The target is a (2Fe-2S) ferredoxin domain-containing protein from a Candidatus Woesearchaeota archaeon, and the sequence used here may be just one domain of it.

Target sequence: MQQISTKPLKHILVCTNERPHGKECCSNVQGYEIFRELKDWVKANGLASSVWVTRTGCLGFCNNVGATVVIYPGQLWLREVKKDEIEKIKSLVLESVKQTL

The binder is a nanobody of 124 residues, starting from this sequence: QVQLQQSGGGLVQAGGSLRLSCAASGRSISTEVVGWFRQAPGKEREFVGGILVRIGLTTYADSVRGRFTISRDDAKATVYLQMNSLKPEDTAVYYCATRKLLNRRVEPSAYPIWGQGTQVTVSS

Structure prediction before any mutation:
Amino acid sequence: MQQISTKPLKHILVCTNERPHGKECCSNVQGYEIFRELKDWVKANGLASSVWVTRTGCLGFCNNVGATVVIYPGQLWLREVKKDEIEKIKSLVLESVKQTL
Amino acid sequence: QVQLQQSGGGLVQAGGSLRLSCAASGRSISTEVVGWFRQAPGKEREFVGGILVRIGLTTYADSVRGRFTISRDDAKATVYLQMNSLKPEDTAVYYCATRKLLNRRVEPSAYPIWGQGTQVTVSS
Repeated sequence: MQQISTKPLKHILVCTNERPHGKECCSNVQGYEIFRELKDWVKANGLASSVWVTRTGCLGFCNNVGATVVIYPGQLWLREVKKDEIEKIKSLVLESVKQTL
Repeated sequence: QVQLQQSGGGLVQAGGSLRLSCAASGRSISTEVVGWFRQAPGKEREFVGGILVRIGLTTYADSVRGRFTISRDDAKATVYLQMNSLKPEDTAVYYCATRKLLNRRVEPSAYPIWGQGTQVTVSS
């Protein structure tokens, strides 16, 4: 195995976990839609080489209110994230990018 | 590769304004960070402000915040430093420099490509 030396400036992890009927999972609360919008946003703004967006399985906080999102570095764990809060996540990421200018 | 050509600068009275230009040649700077630095005689080079060119995101040193503005013209592959309300303390050689965003270090040594520098002199 070989070590990858390239690292992102920010890594956004979005839970898109799926579970059997009736169980709480991030796929039931728009986890994939949140992932897709953030992914498309970083591509559209030329950030994809520096800001990575990854869909994940369960991050341990699946619920019926909203998705779980984690942002590294800094280990910002967000639960109950709704689709209309995506712009707030974008703003948090841009503030972090600004600090590296 | 990318080369940075600076223009503008000169002598101005305190309270005056100047606009510095930093034009890229060889390729687009739209995916890069452009930093502005200045160096007064006998002092170390200090950060003035920076821009992530593609999206226009800017930051400024506290000493110039509210007085200096960084902007861009994508068609000309040029970044500008608008300096307003100039003070004698702003007298320095001003440099633009560029680096990739992924190179998250902010000190002058983190910038591989520099403009030639331009003198700004603010008389009282």

Residues are numbered sequentially along each chain, without an antibody numbering scheme. The site brings together three stretches of the target: a loop from Lys7 to Leu9, a helix end and loop from Lys43 to Ser50, and a helical segment from Leu94 to Thr100 that leads into the last residue, Leu101. The nanobody meets it mainly through its CDR2 and CDR3 loops.

All structures and binding changes described here are computed, by a model that assesses predicted interfaces, and none is measured. Each round makes one change to the parent, meaning the best design so far.

What happens with Leu57Gln? The binder's Leu57, in CDR2, rests against target Val97, Lys98 and Leu101.

Result: The change is computed to be strongly unfavorable, and no reliable bound arrangement emerges. A polar amide is probably a poor partner for this largely hydrophobic patch.

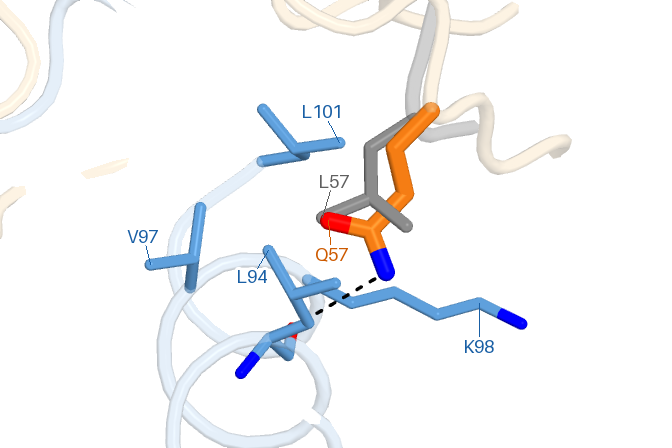
Leu57Gln, with the old side chain in gray, the new one in orange, and target Leu94, Val97, Lys98 and Leu101 in blue. Each close-up shows one of several predicted models, with close polar atoms joined by dashes; only those that persist from model to model count as bonds in the text.

How does Ile55Leu fare? Ile55, also in the binder's CDR2, touches target Asn45.

Result: The swap is predicted to be harmless, but without a gain the parent stays. Leucine keeps the contact and also reaches target Leu47, a reminder that an extra contact need not improve a design.

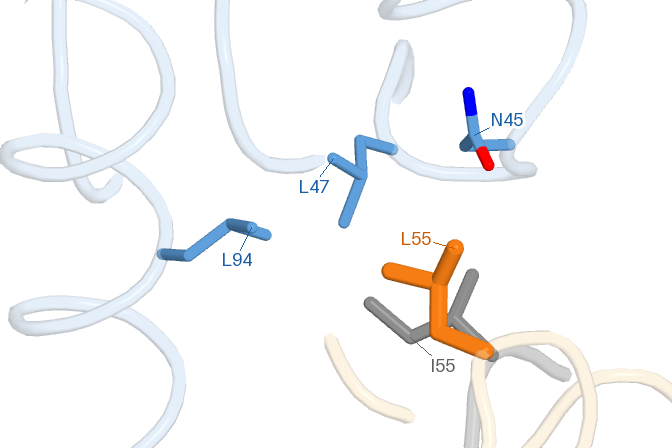
Ile55Leu beside target Asn45, Leu47 and Leu94.

What about the same swap nearby, Ile51Leu? This CDR2 isoleucine only grazes target Leu101.

Result: Predicted binding is about the same. Leucine makes equally faint contact, so the difference in shape probably matters little to the target.

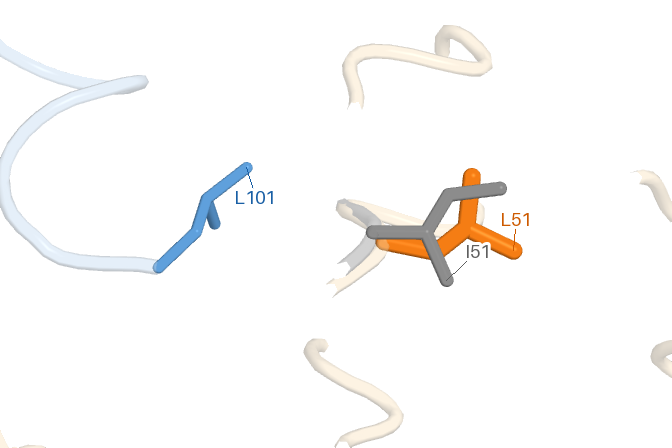
Ile51Leu with target Leu101.

Does Thr58Ser make a difference? The binder's Thr58, in CDR2, just brushes target Lys98 and Leu101.

Result: The change is computed to be neutral. Serine brushes the same pair, which suggests that threonine's extra methyl group does little at the interface.

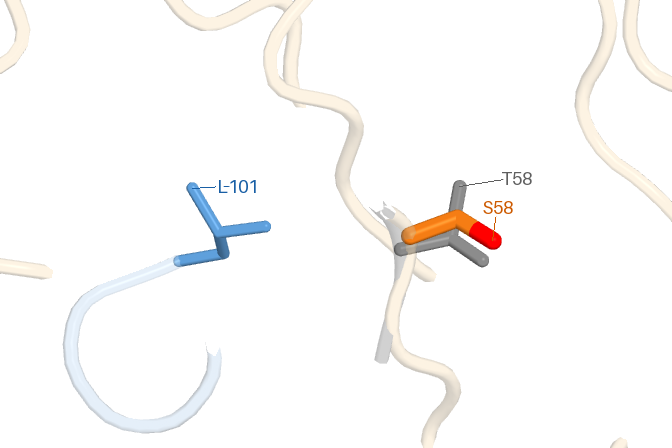
Thr58Ser near target Leu101.

What does Ile55Glu do? It puts a negative charge where the binder's isoleucine lies against target Asn45.

Result: By the model, this variant is far less likely to bind, and it cannot be placed on the target with confidence. A plausible reason is the cost of shielding a carboxylate from water near hydrophobic residues such as target Leu47.

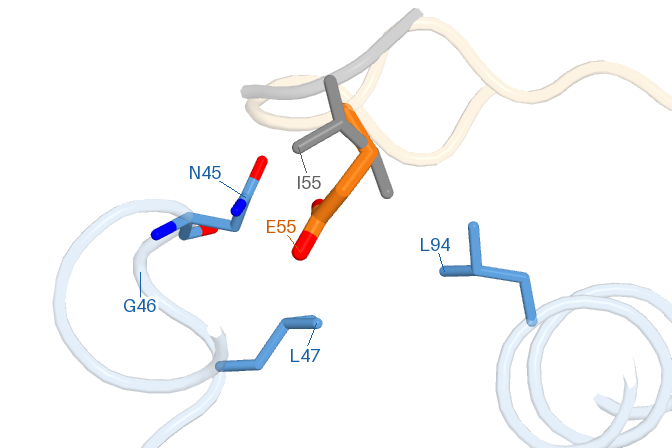
Ile55Glu laid onto the parent's pose, with target Asn45, Gly46, Leu47 and Leu94.

How does the interface respond to Arg54Leu? This CDR2 arginine leans on target Asn45 and Gly46.

Result: Losing the charge is predicted to be harmless, though no better. Leucine touches only Asn45, and the binder's own Leu101, in CDR3, loses contact with target Ser50. Neither lost contact seems essential.

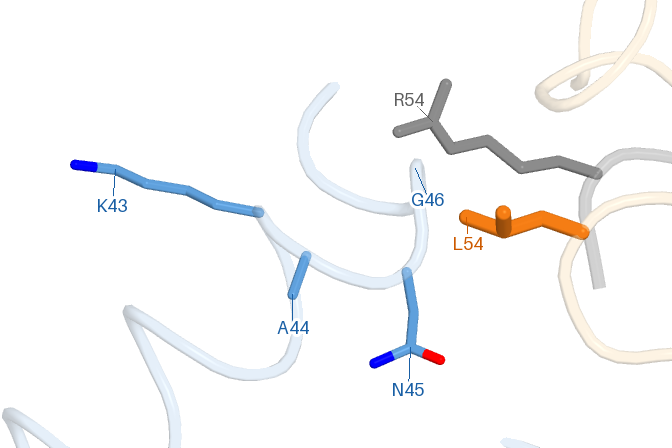
Arg54Leu alongside target Lys43, Ala44, Asn45 and Gly46.

Over in CDR3, what comes of Arg99Asn? The binder's Arg99 makes a hydrogen bond to the backbone of target Thr100.

Result: The variant is predicted to bind much more weakly, with no dependable pose. Asparagine can donate hydrogen bonds too, but it is probably too short to span this gap, and it lacks the positive charge.

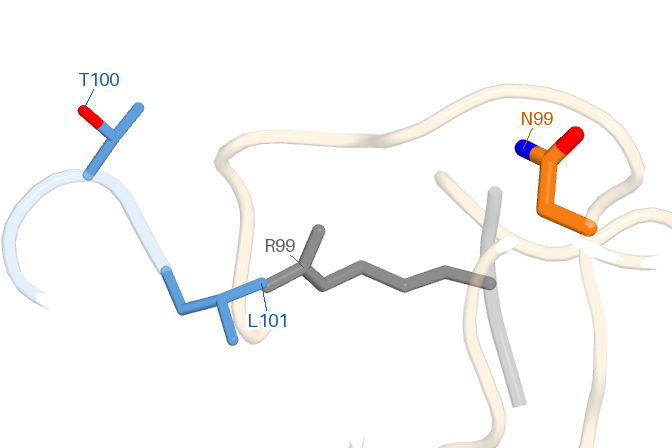
Arg99Asn with target Thr100 and Leu101.

What if the change is Thr58Ala? It removes the hydroxyl from the CDR2 threonine that skims target Lys98 and Leu101.

Result: Computed binding hardly moves. Alanine skims the same residues, while binder Leu57 picks up a contact with target Leu94. Together with the serine variant, this suggests that neither the hydroxyl nor the methyl group is needed.

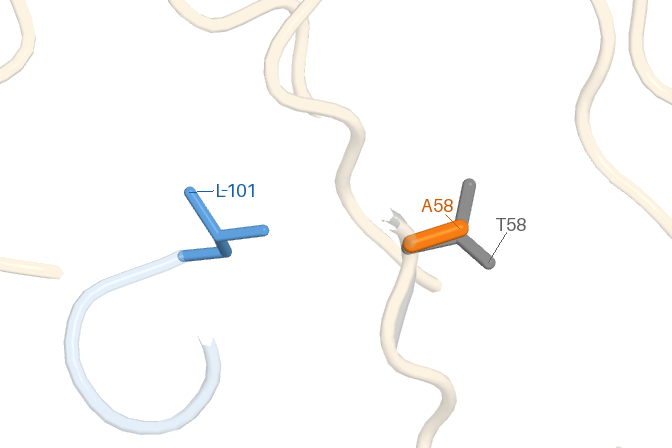
Thr58Ala near target Leu101.

How does Leu52Ile play out? In the parent, Leu52 of CDR2 sits against target Leu101.

Result: The change is predicted to be very harmful, and the model finds no convincing complex. The two side chains are the same size, so shape is the likely cause: isoleucine branches closer to the backbone, where it may crowd its neighbors.

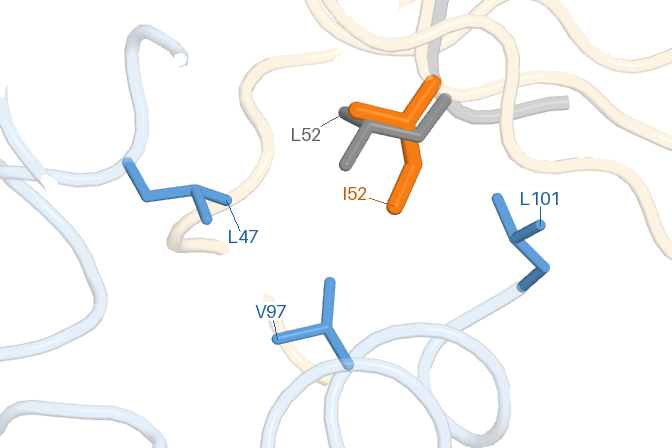
Leu52Ile among target Leu47, Val97 and Leu101.

What is the effect of Leu57Val? It shortens the CDR2 side chain that contacts target Val97, Lys98 and Leu101.

Result: This variant is predicted to bind more weakly. Valine keeps only the Lys98 contact, and binder Leu52 loses its hold on target Leu101, although binder Leu102 now meets target Ser49. With glutamine also disfavored, the position appears to need both hydrophobic character and reach.

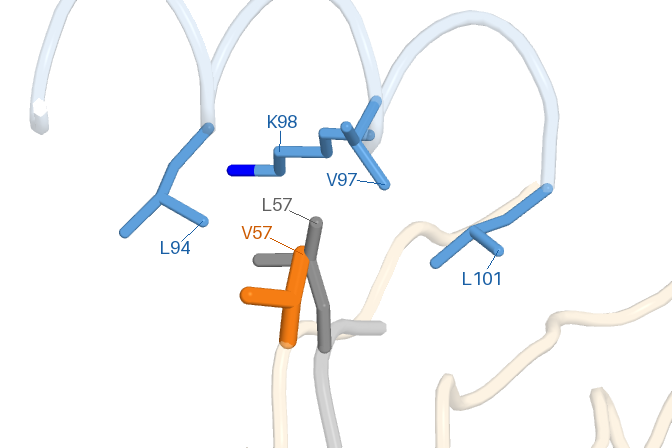
Leu57Val facing target Leu94, Val97, Lys98 and Leu101.

Where does Ile55Pro lead? A ring that restricts the backbone replaces the binder isoleucine touching target Asn45.

Result: By the model, the variant is about as likely to bind as the parent. Proline still touches Asn45. This position seems to accept nonpolar side chains of quite different shapes, in contrast to glutamate.

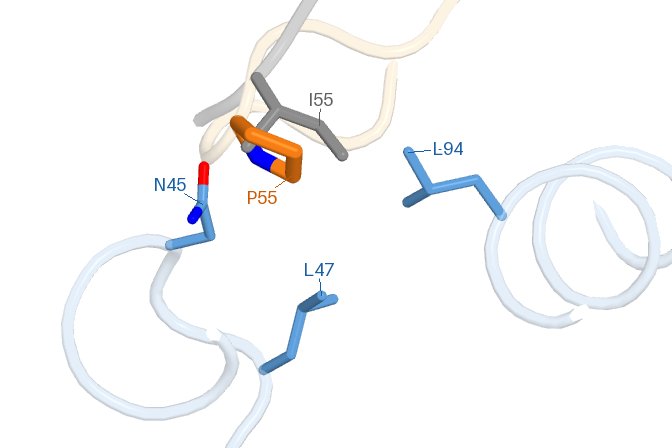
Ile55Pro beside target Asn45, Leu47 and Leu94.

What follows from Arg99Asp? This reverses the charge of the CDR3 residue that hydrogen-bonds to the backbone of target Thr100.

Result: The reversal is computed to be highly unfavorable, leaving no trustworthy pose. Aspartate is short, like asparagine, and would normally have no side-chain hydrogen to offer a backbone carbonyl, which may explain the loss.

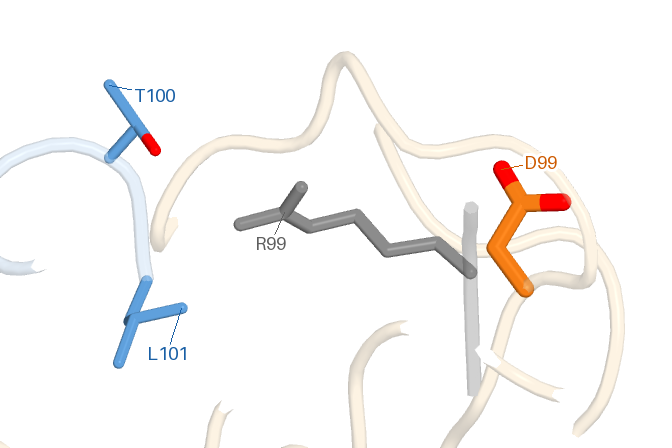
Arg99Asp laid onto the parent's pose, with target Thr100 and Leu101.

And what about Arg99Lys? Here an amine replaces the guanidinium group of the same arginine, the hydrogen-bond partner of target Thr100.

Result: The variant is predicted to bind more tightly and becomes the parent. Lysine keeps the backbone hydrogen bond, and binder Arg104 gains packing against target Pro8. Meanwhile, binder Leu57, Thr59 and Leu101 lose contact with target Leu101, Lys98 and Ser50, respectively. A long, positive hydrogen-bond donor seems to be what this position needs, though the contacts do not clearly explain lysine's advantage over arginine.

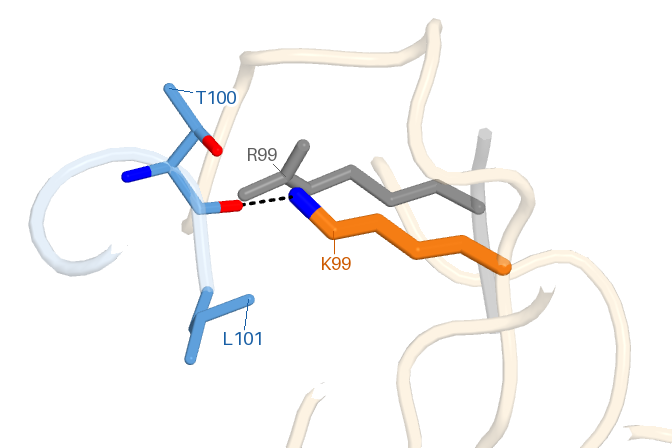
Arg99Lys with target Thr100 and Leu101.

With Lys99 carried forward, how does Arg54Lys fare? In this parent, the binder's Arg54 touches target Asn45 and Gly46 and hydrogen-bonds to the backbone of target Ala44.

Result: The change is computed to be neutral and is not kept. Lysine retains only the Asn45 contact, as leucine did, so the hydrogen bond appears dispensable.

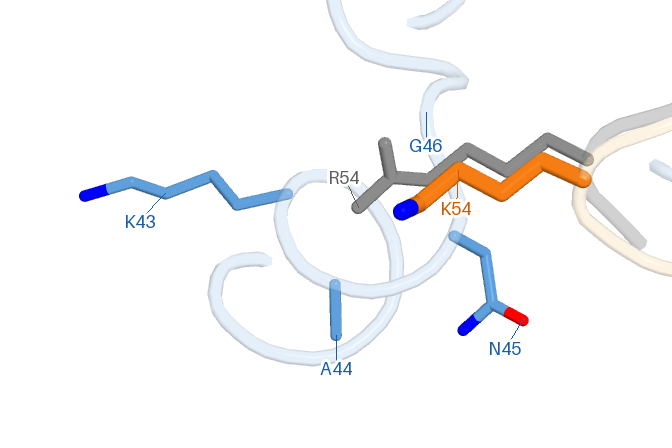
Arg54Lys alongside target Lys43, Ala44, Asn45 and Gly46.

Does Lys100Ser shift anything? The binder's Lys100 lies in CDR3 and has no consistent contact with the target.

Result: It is predicted to be harmless, and the parent stands. Serine makes no lasting contact either, so this side chain probably contributes little to the interface.

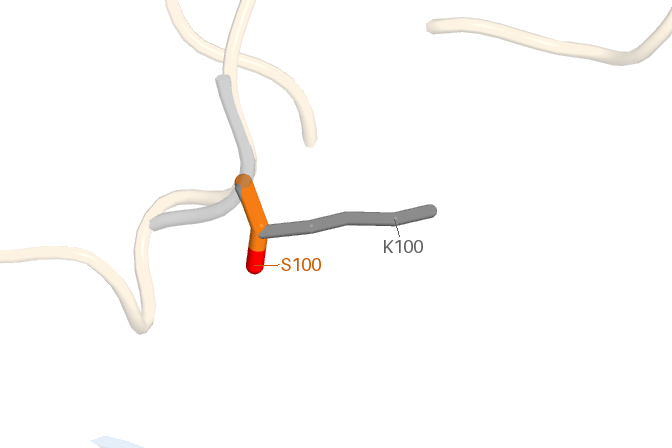
Lys100Ser, with no target residue close enough to be drawn.

What does the model make of Tyr111Ile? This CDR3 tyrosine has only a glancing contact with target Leu101.

Result: The variant is predicted to bind far more weakly, and its placement on the target is uncertain. So faint a contact does not explain the drop. One possibility is that the aromatic ring braces CDR3 in its binding shape.

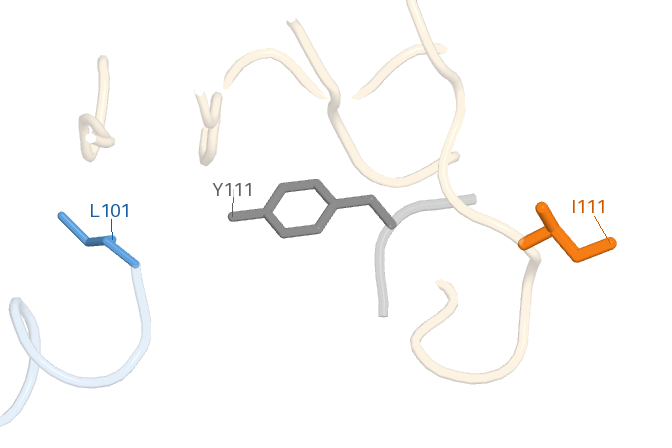
Tyr111Ile laid onto the parent's pose, near target Leu101.

How about Leu52Phe? An aromatic ring replaces the CDR2 leucine that rests on target Leu101.

Result: Predicted binding is essentially level, so leucine stays. Phenylalanine contacts target Gly46 and Leu47 instead, and binder Arg104 loses its packing against target Pro8. The gains may offset the losses. Like leucine, and unlike isoleucine, phenylalanine is unbranched at its first side-chain carbon, which could be why it fits.

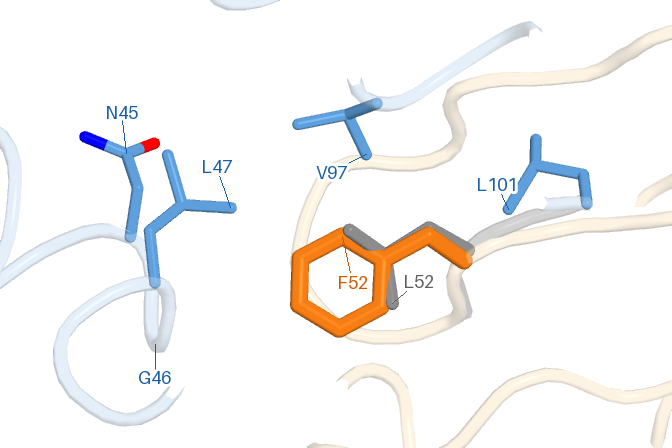
Leu52Phe among target Asn45, Gly46, Leu47, Val97 and Leu101.

What happens with Leu102Ala? This CDR3 leucine touched target Pro8 in the starting design and lies against target Ser49 in the current parent.

Result: The change is predicted to be helpful and is kept. Alanine scarcely reaches Ser49, but binder Arg104 gains a hydrogen bond to that residue's backbone. Trimming a bulky hydrophobic group may let the arginine approach this polar part of the loop.

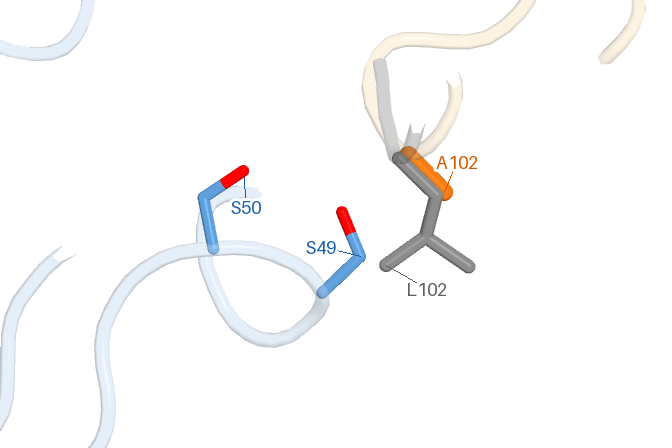
Leu102Ala next to target Ser49 and Ser50.

The best design overall carries Arg99Lys and Leu102Ala. It is predicted to bind much more tightly than the starting nanobody, with moderate confidence in the modelled interface.

Final sequence: QVQLQQSGGGLVQAGGSLRLSCAASGRSISTEVVGWFRQAPGKEREFVGGILVRIGLTTYADSVRGRFTISRDDAKATVYLQMNSLKPEDTAVYYCATKKLANRRVEPSAYPIWGQGTQVTVSS

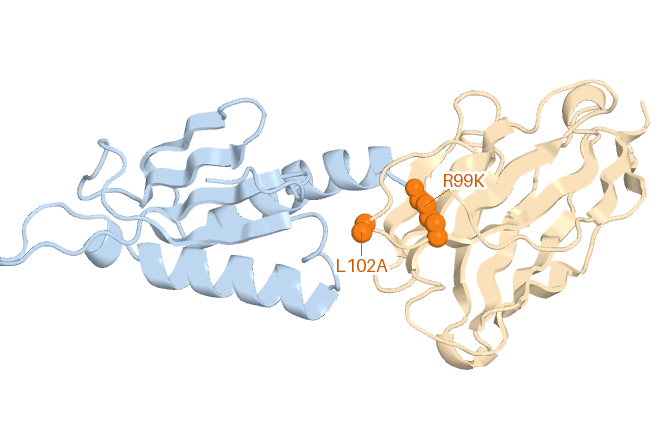
The whole final complex, with the target in pale blue, the binder in pale orange, and the side chains from Arg99Lys and Leu102Ala as orange spheres.

For this target, the predictions favor a largely hydrophobic cradle around its terminal Leu101, built from binder Val33, Phe47, Leu52, Leu57 and Thr59. Of these, only positions 52 and 57 were varied. Position 57 does best with leucine, which also lies along target Leu94, Val97 and Lys98. Position 52 accepts leucine or phenylalanine.

In CDR3, the predictions favor long, positive side chains that reach the target's backbone. Binder Lys99 bonds to target Thr100, and binder Arg104, itself never varied, bonds to target Lys7 and Ser49, with a small alanine preferred over leucine at nearby position 102. Binder positions 51, 54, 58 and 100 tolerate the changes tried, and position 55 takes several nonpolar shapes.

What to avoid in the binder, by the model, is a polar or shorter side chain at 57, branching next to the backbone at 52, a negative charge at 55, and a short neutral or acidic residue at 99. The predictions also favor keeping Tyr111 over isoleucine, even though the tyrosine hardly meets the target.